The target is a ubiquitin-like domain-containing protein from Betulaceae, with the sequence: MAITIRRLGYPFKLKIPVVAKIVDIKIQLEKMIGLSPNKMDLTYNEEVLRDELTVLDYQITPATTLIAYHKILIWIKADPVHLCSLLVRDVTVGQVKEILRAEFGLDVENKRLQFPRGHNLIDRCYLSAYRVDEESELYLV

The starting design is a helical minibinder of 66 residues: SSAAAKAYLIREIMRIIREGGLEEEMAEIMGAEPGDLEERLESFPEEELRNALIEVRARFRARQAQ

Modelled complex:
């Protein structure tokens, strides 16, 4: 079936098997937009679609539009220790701290993220406002 | 405000496009003419502008690596 993918406000059609997994869609998209599957989120109705599930699991039809978002790899350190790596969209600093707490079990409650080292980030501000980008090293202090 | 945030994002996106010589590439991706990119970006909601900023930075990095 043919579905619509919107990227940077521009819709285009993608022909997929009816039983396609979300990861299969991302693999096809990689050939078209040059973005590896782990560097993208596909969303439908603001829900991030899981790679292991199928178009049928999400009730995706030819009338459906998916939105593709670019993700960056960032590193989280508590100097000199590397704590984790995250693949994120342009989220707020506070959302990064929430991921660290919820998914990695890190104690963030009375800590700050810094980028670069020594420069505190404000929780309500987006990473892009601080020019956080691919392979940026954020410090949890 | 949302209008101020969008203006900043558009200005930053366009700066990177121009510095990286990405006008034709981004025009193709966005279905626009190279001269119309800024106007096209003005139609984007803020969330899509933030996504666009990540995309143009990635393409700038790819150009610098060649």
């Amino acid at each position: 079936m043919a579905i619509t993918i919107r990227r940077l406000g521009y819709p285009f059609k993608l022909k997929i098997p009816v039983v396609a997994k979300i990861v299969d869609i991302k693999i096809q998209l990689e050939k078209m937009i040059g973005l590896s599957p782990n560097k993208m989120d596909l969303t439908y109705n603001e829900e991030v679609l899981r790679d292991e599930l199928t178009v049928l699991d999400y009730q995706i039809t030819p009338a459906t539009t998916l939105i593709a978002y670019h993700k960056i790899l960032i590193w989280i350190k508590a100097d000199p220790v590397h704590l984790c790596s995250l693949l994120v969209r342009d989220v707020t600093v506070g959302q990064v701290k929430e991921i660290l707490r919820a998914e990695f079990g890190l104690d963030v409650e009375n800590k700050r993220l810094q980028f670069p080292r020594g420069h505190n980030l404000i929780d309500r501000c987006y990473l892009s406002a601080y020019r956080v980008d691919e392979e940026s090293e954020l410090y949890l202090v | 405000s949302s209008a101020a945030a969008k203006a900043y994002l558009i200005r930053e996106i366009m700066r990177i496009i121009r510095e990286g010589g990405l006008e034709e590439e981004m025009a193709e991706i966005m279905g626009a003419e190279p001269g119309d990119l800024e106007e096209r970006l003005e139609s984007f909601p803020e969330e899509e502008l933030r996504n666009a900023l990540i995309e143009v930075r990635a393409r700038f990095r790819a150009r610098q690596a060649q």

The site on the target includes the strand residues R6, R7, Y10, I67 to H70 and I72, the helical residues S128 and A129, and the loop residues L8, G9, D90, Y126, R131, D133 and E134. All structures and effects described here are computed, by predicting each complex and assessing its interface, and none is measured. Mutations are always in the binder, and each mutant is made from the running best and compared with it. The first running best is the starting design, which the prediction cannot place reliably on the target.

R15F/F44K is predicted to be deleterious. It replaces a charge in helix 1 with an aromatic ring and does the reverse in a loop. Neither design docks convincingly, so contacts cannot explain the difference, and the starting design is kept.

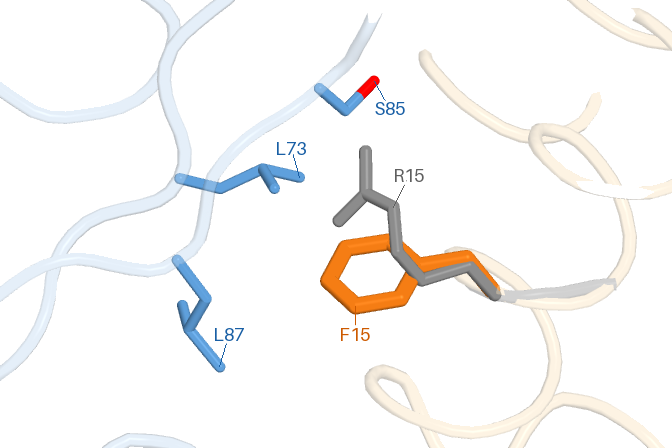
R15F near target L73, S85 and L87, with the old binder laid onto the new pose, the old side chain gray, the new one orange and target residues blue. Only one of the repeated predictions is pictured each time, with dashes for its possible hydrogen bonds; only those that persist from model to model count as bonds in the text.

R40K/V56A is predicted to be strongly beneficial and becomes the running best. The binder now has a credible pose, yet K40 in helix 3 only grazes target G9, and A56 in helix 4 makes no consistent contact. The smaller side chains may help indirectly, through how the helices settle, but their effects cannot be separated.

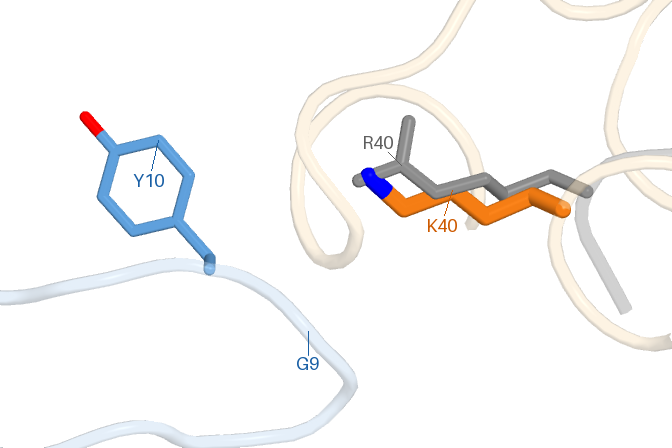
R40K with target G9 and Y10.

For I54T/R63K, the prediction is a large benefit, and both mutations are carried forward. In helix 4, I54 lay against target H70, R89 and D90, whereas T54 rests on H70 alone. Position 63 makes no lasting contact with either side chain. Elsewhere, binder E48 gains a salt bridge to target R6, and binder R57 packs against target S128. A smaller, polar threonine may let the helix seat better on this polar patch, though a contribution from R63K is possible.

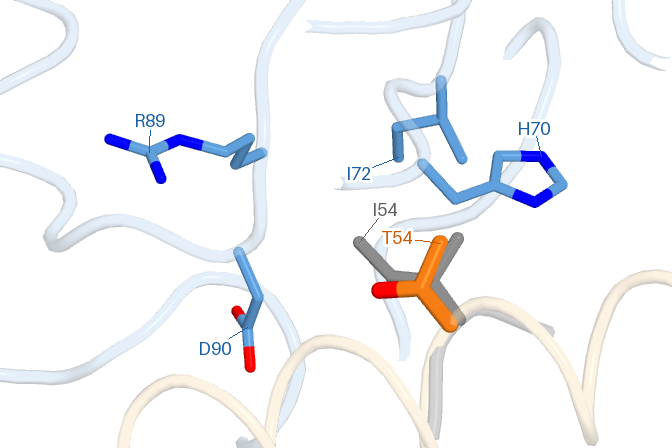
I54T with target H70, I72, R89 and D90.

I29Y/N51K is predicted to be strongly deleterious. In the running best, I29 in helix 2 touches target L8, while N51 in helix 4 packs against target L8 and Y69 and hydrogen-bonds to the backbone of A68 and H70. The mutant loses a reliable pose. Lysine cannot reproduce an amide's ability to both donate and accept hydrogen bonds, and tyrosine may crowd L8.

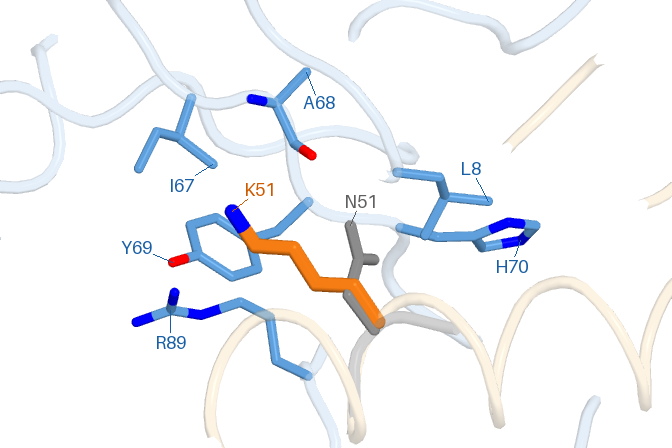
N51K laid onto the earlier design's pose, with target L8, I67, A68, Y69, H70 and R89.

I29L/N51A also comes out as strongly deleterious in the prediction. L29 keeps the contact with target L8. A51 still touches target Y69, but gives up L8 and the backbone hydrogen bonds, which makes the missing amide the likelier cause.

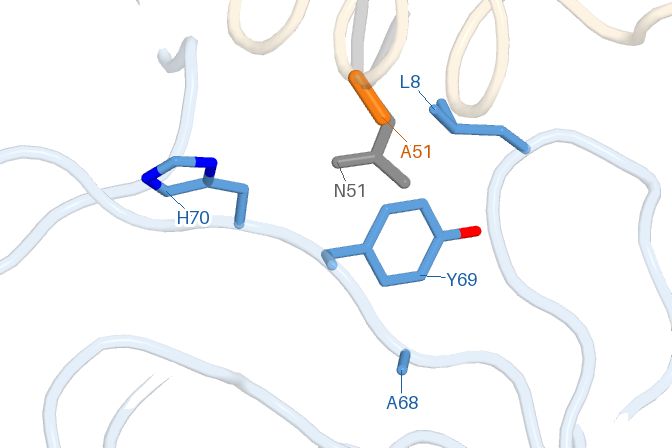
N51A with target L8, A68, Y69 and H70.

The predicted effect of E12L/K40Y is strongly deleterious. L12 in helix 1 loses the glutamate's faint contact with target R131, and Y40 hydrogen-bonds to the backbone of target G9, where lysine simply packed. Binder M30 picks up target L8, but binder R57 loses both its packing and its backbone hydrogen bond with target S128. The new contacts apparently fail to make up for those lost across the site.

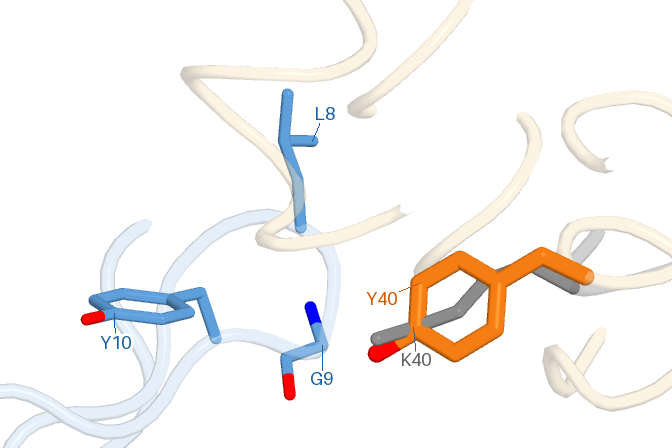
K40Y with target L8, G9 and Y10.

Y8W/I16T is predicted to be beneficial, and this mutant takes over as the running best. In helix 1, Y8 had no stable contact, but the larger ring of W8 reaches target A129, whose methyl group offers a small nonpolar surface. Position 16 stays out of steady contact. Binder R57 stops packing on target D133 and comes close to the like-charged R131. The tryptophan contact plausibly explains the gain, although it is not tested alone.

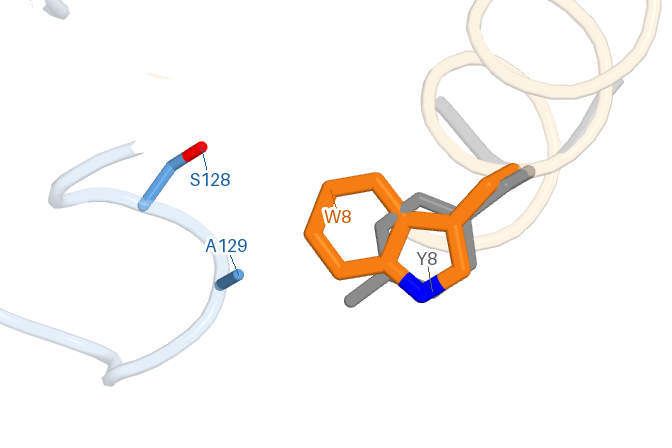
Y8W with target S128 and A129.

I29L/E46A is predicted to be deleterious. Leucine again preserves the contact with target L8, while A46 in helix 4 loses a marginal one with target Y126. The clearer losses lie elsewhere: binder R50 no longer forms its salt bridge to target D90 or its hydrogen bond to S128, and binder N51 slips off target L8. E46 may help position R50, one helical turn away, or the reshaped residue 29 may shift the pose.

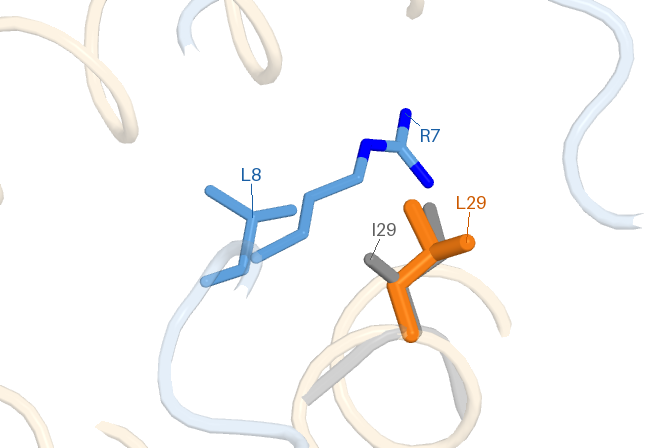
I29L with target R7 and L8.

With E47D/E48D, the predicted effect is deleterious. Both helix 4 side chains keep their charge but become a carbon shorter. D48 retains the salt bridge to target R6, while D47 only brushes target Y69, against which E47 packed. Binder M30 gains a contact with target L8. Reduced reach could explain the result, as could aspartate's poorer fit to a helix.

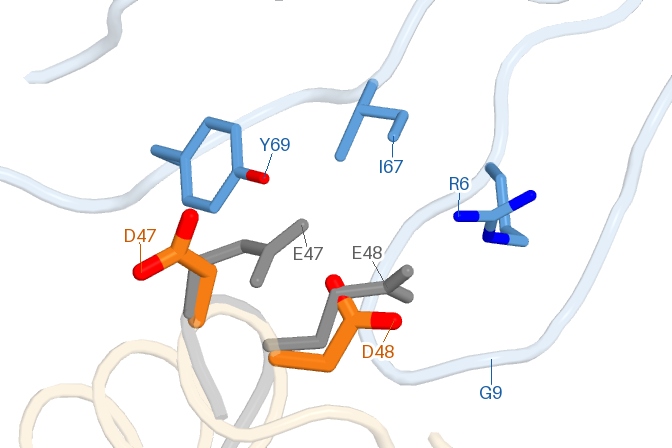
E47D and E48D with target R6, G9, I67 and Y69.

E12R/E48A is predicted to be strongly deleterious, and the mutant has no dependable pose. In the running best, E12 now forms a salt bridge with target R131, and E48 forms one with target R6. The mutations remove both acids and put a positive charge where it would face R131, which suggests that matching these arginines matters.

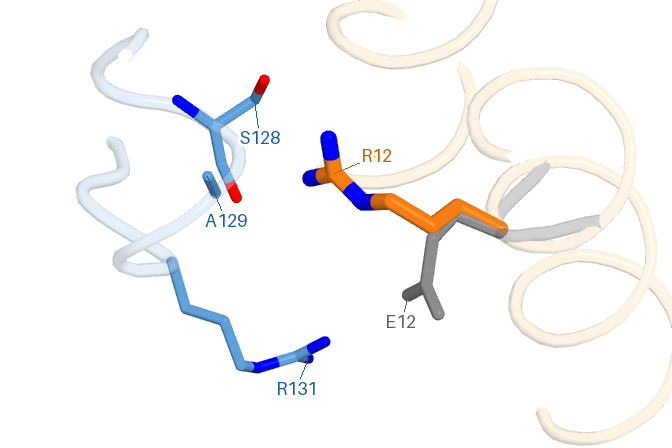
E12R laid onto the earlier design's pose, with target S128, A129 and R131.

A strongly deleterious effect is predicted for E48R/R57M, which likewise cannot be placed reliably. R48 replaces the partner of target R6 with a like charge. M57 would relieve any repulsion from target R131, but its side chain cannot donate a hydrogen bond to the S128 backbone as arginine can. Either change could be responsible.

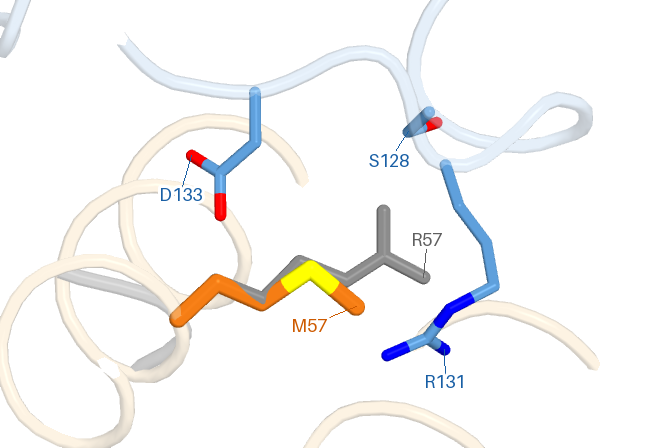
R57M laid onto the earlier design's pose, with target S128, R131 and D133.

R50K/A52W is predicted to be strongly deleterious, leaving the docking uncertain. Binder R50 packs against target D90 and Y126, forms a salt bridge with D90 and hydrogen-bonds to S128. Lysine keeps the charge but lacks the flat, branched guanidinium group that can serve these partners together. Nearby in helix 4, A52 lies just within reach of target L8, so tryptophan may be too large there.

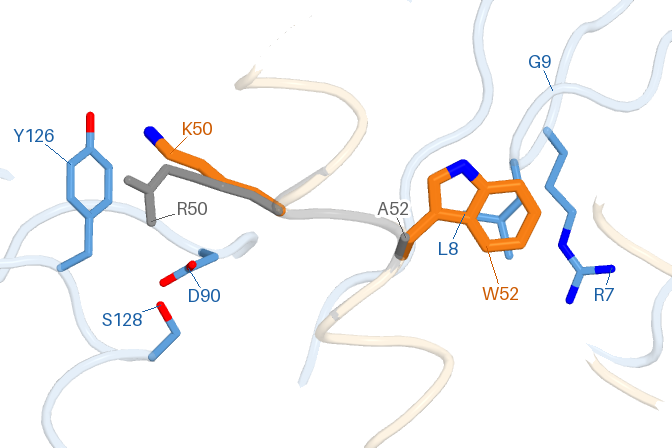
R50K and A52W laid onto the earlier design's pose, with target R7, L8, G9, D90, Y126 and S128.

For I29Y/R50Y, the prediction is again strongly deleterious, with no trustworthy pose. Tyrosine at 50 cannot form the salt bridge to target D90, and tyrosine at 29 adds bulk beside target L8. Both mutants containing Y29 lose their pose, but each also alters a hydrogen-bonding residue, so its own cost remains unclear.

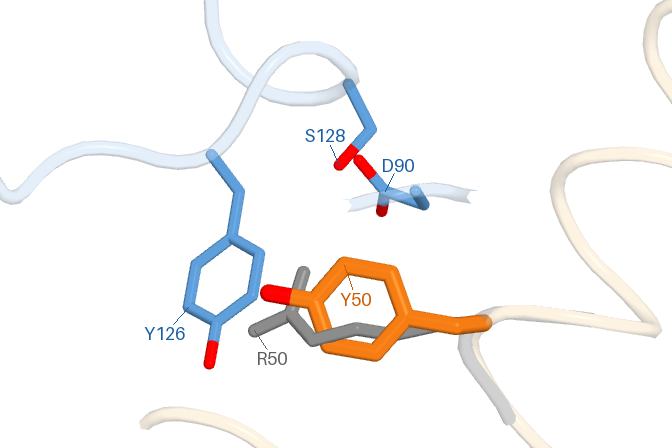
R50Y laid onto the earlier design's pose, with target D90, Y126 and S128.

F44I/R57Y is predicted to be strongly deleterious. The binder's loop residue F44 covers target L8 and G9, whereas I44 reaches only G9. Y57 keeps a hydrogen bond to the target S128 backbone and packs against S128 and R131 without the like charge, but binder R50 loses its own bond to S128. Uncovering L8 and disturbing R50 may outweigh anything the tyrosine adds.

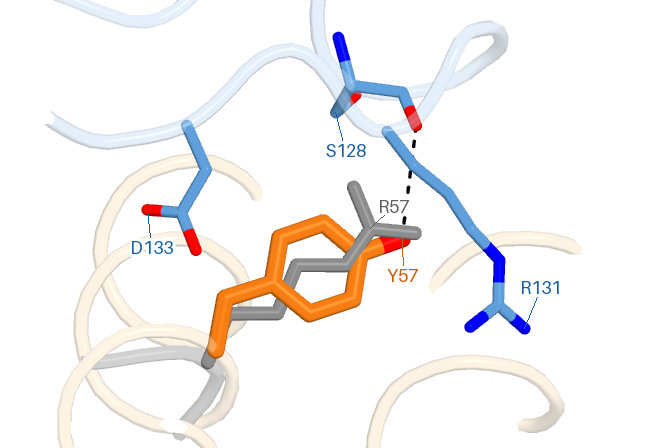
R57Y with target S128, R131 and D133.

The prediction for F44N/R61Y is strongly deleterious as well. The small, polar N44 scarcely meets target L8 and G9. In helix 4, R61 formed a salt bridge with target D133 and packed against E134, while Y61 hydrogen-bonds to and packs against D133 only. Binder W8 gains target S128 and binder M30 gains target L8, but these seem poor substitutes for the phenyl ring and the charge pair.

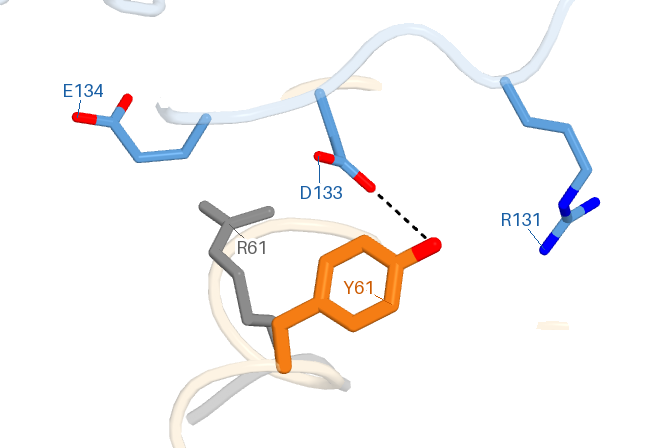
R61Y with target R131, D133 and E134.

G21N/E47M is predicted to be neutral, so the running best stands. Loop position 21 has no persistent target contact before or after. M47 exchanges the glutamate's packing on target Y69 for light contacts with Y69 and D90. Position 47 therefore seems not to need a charge, and looser contact with Y69 may not by itself explain the E47D/E48D result.

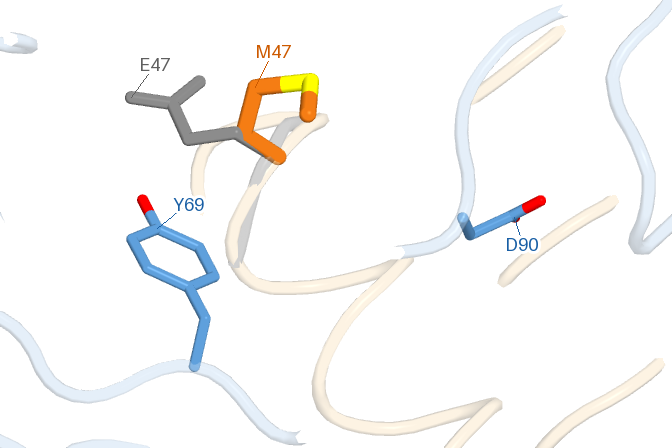
E47M with target Y69 and D90.

The best design overall is Y8W/I16T/R40K/I54T/V56A/R63K, which has a confidently modelled interface and is predicted to be far better than the start. Its sequence is: SSAAAKAWLIREIMRTIREGGLEEEMAEIMGAEPGDLEEKLESFPEEELRNALTEARARFRAKQAQ

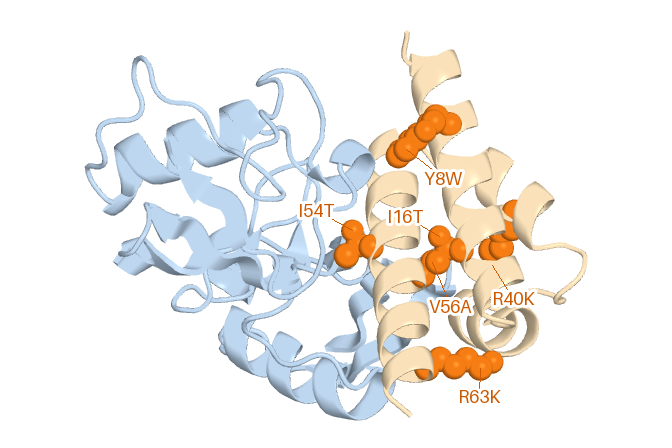
The whole final complex, with the target pale blue, the binder pale orange and side chains that differ from the start as orange spheres.

Against this target, the predictions favor a binder whose helix 4 carries a well-matched polar face. That means asparagine at 51 for the backbone of target A68 and H70, arginine at 50 for target D90, Y126 and S128, and a small residue such as threonine at 54 against target H70. Binder glutamates at 12, 48 and 55 pair with target R131, R6 and R7, respectively, although E55, which also touches target L8 and hydrogen-bonds to H70, is never varied. Binder arginines at 57 and 61 serve the target S128 backbone and the acidic D133 and E134. The favored nonpolar contacts are binder I29 and F44 around target L8, and binder W8 on target A129.

The predictions disfavor removing or reversing the paired charges, replacing the amide at 51, shrinking the ring at 44, and adding bulk beside target L8 and G9. Even swaps that preserve charge, such as lysine at 50 or aspartates at 47 and 48, appear in poorer mutants. Because every mutation is tested alongside another, these preferences are inferences about individual positions.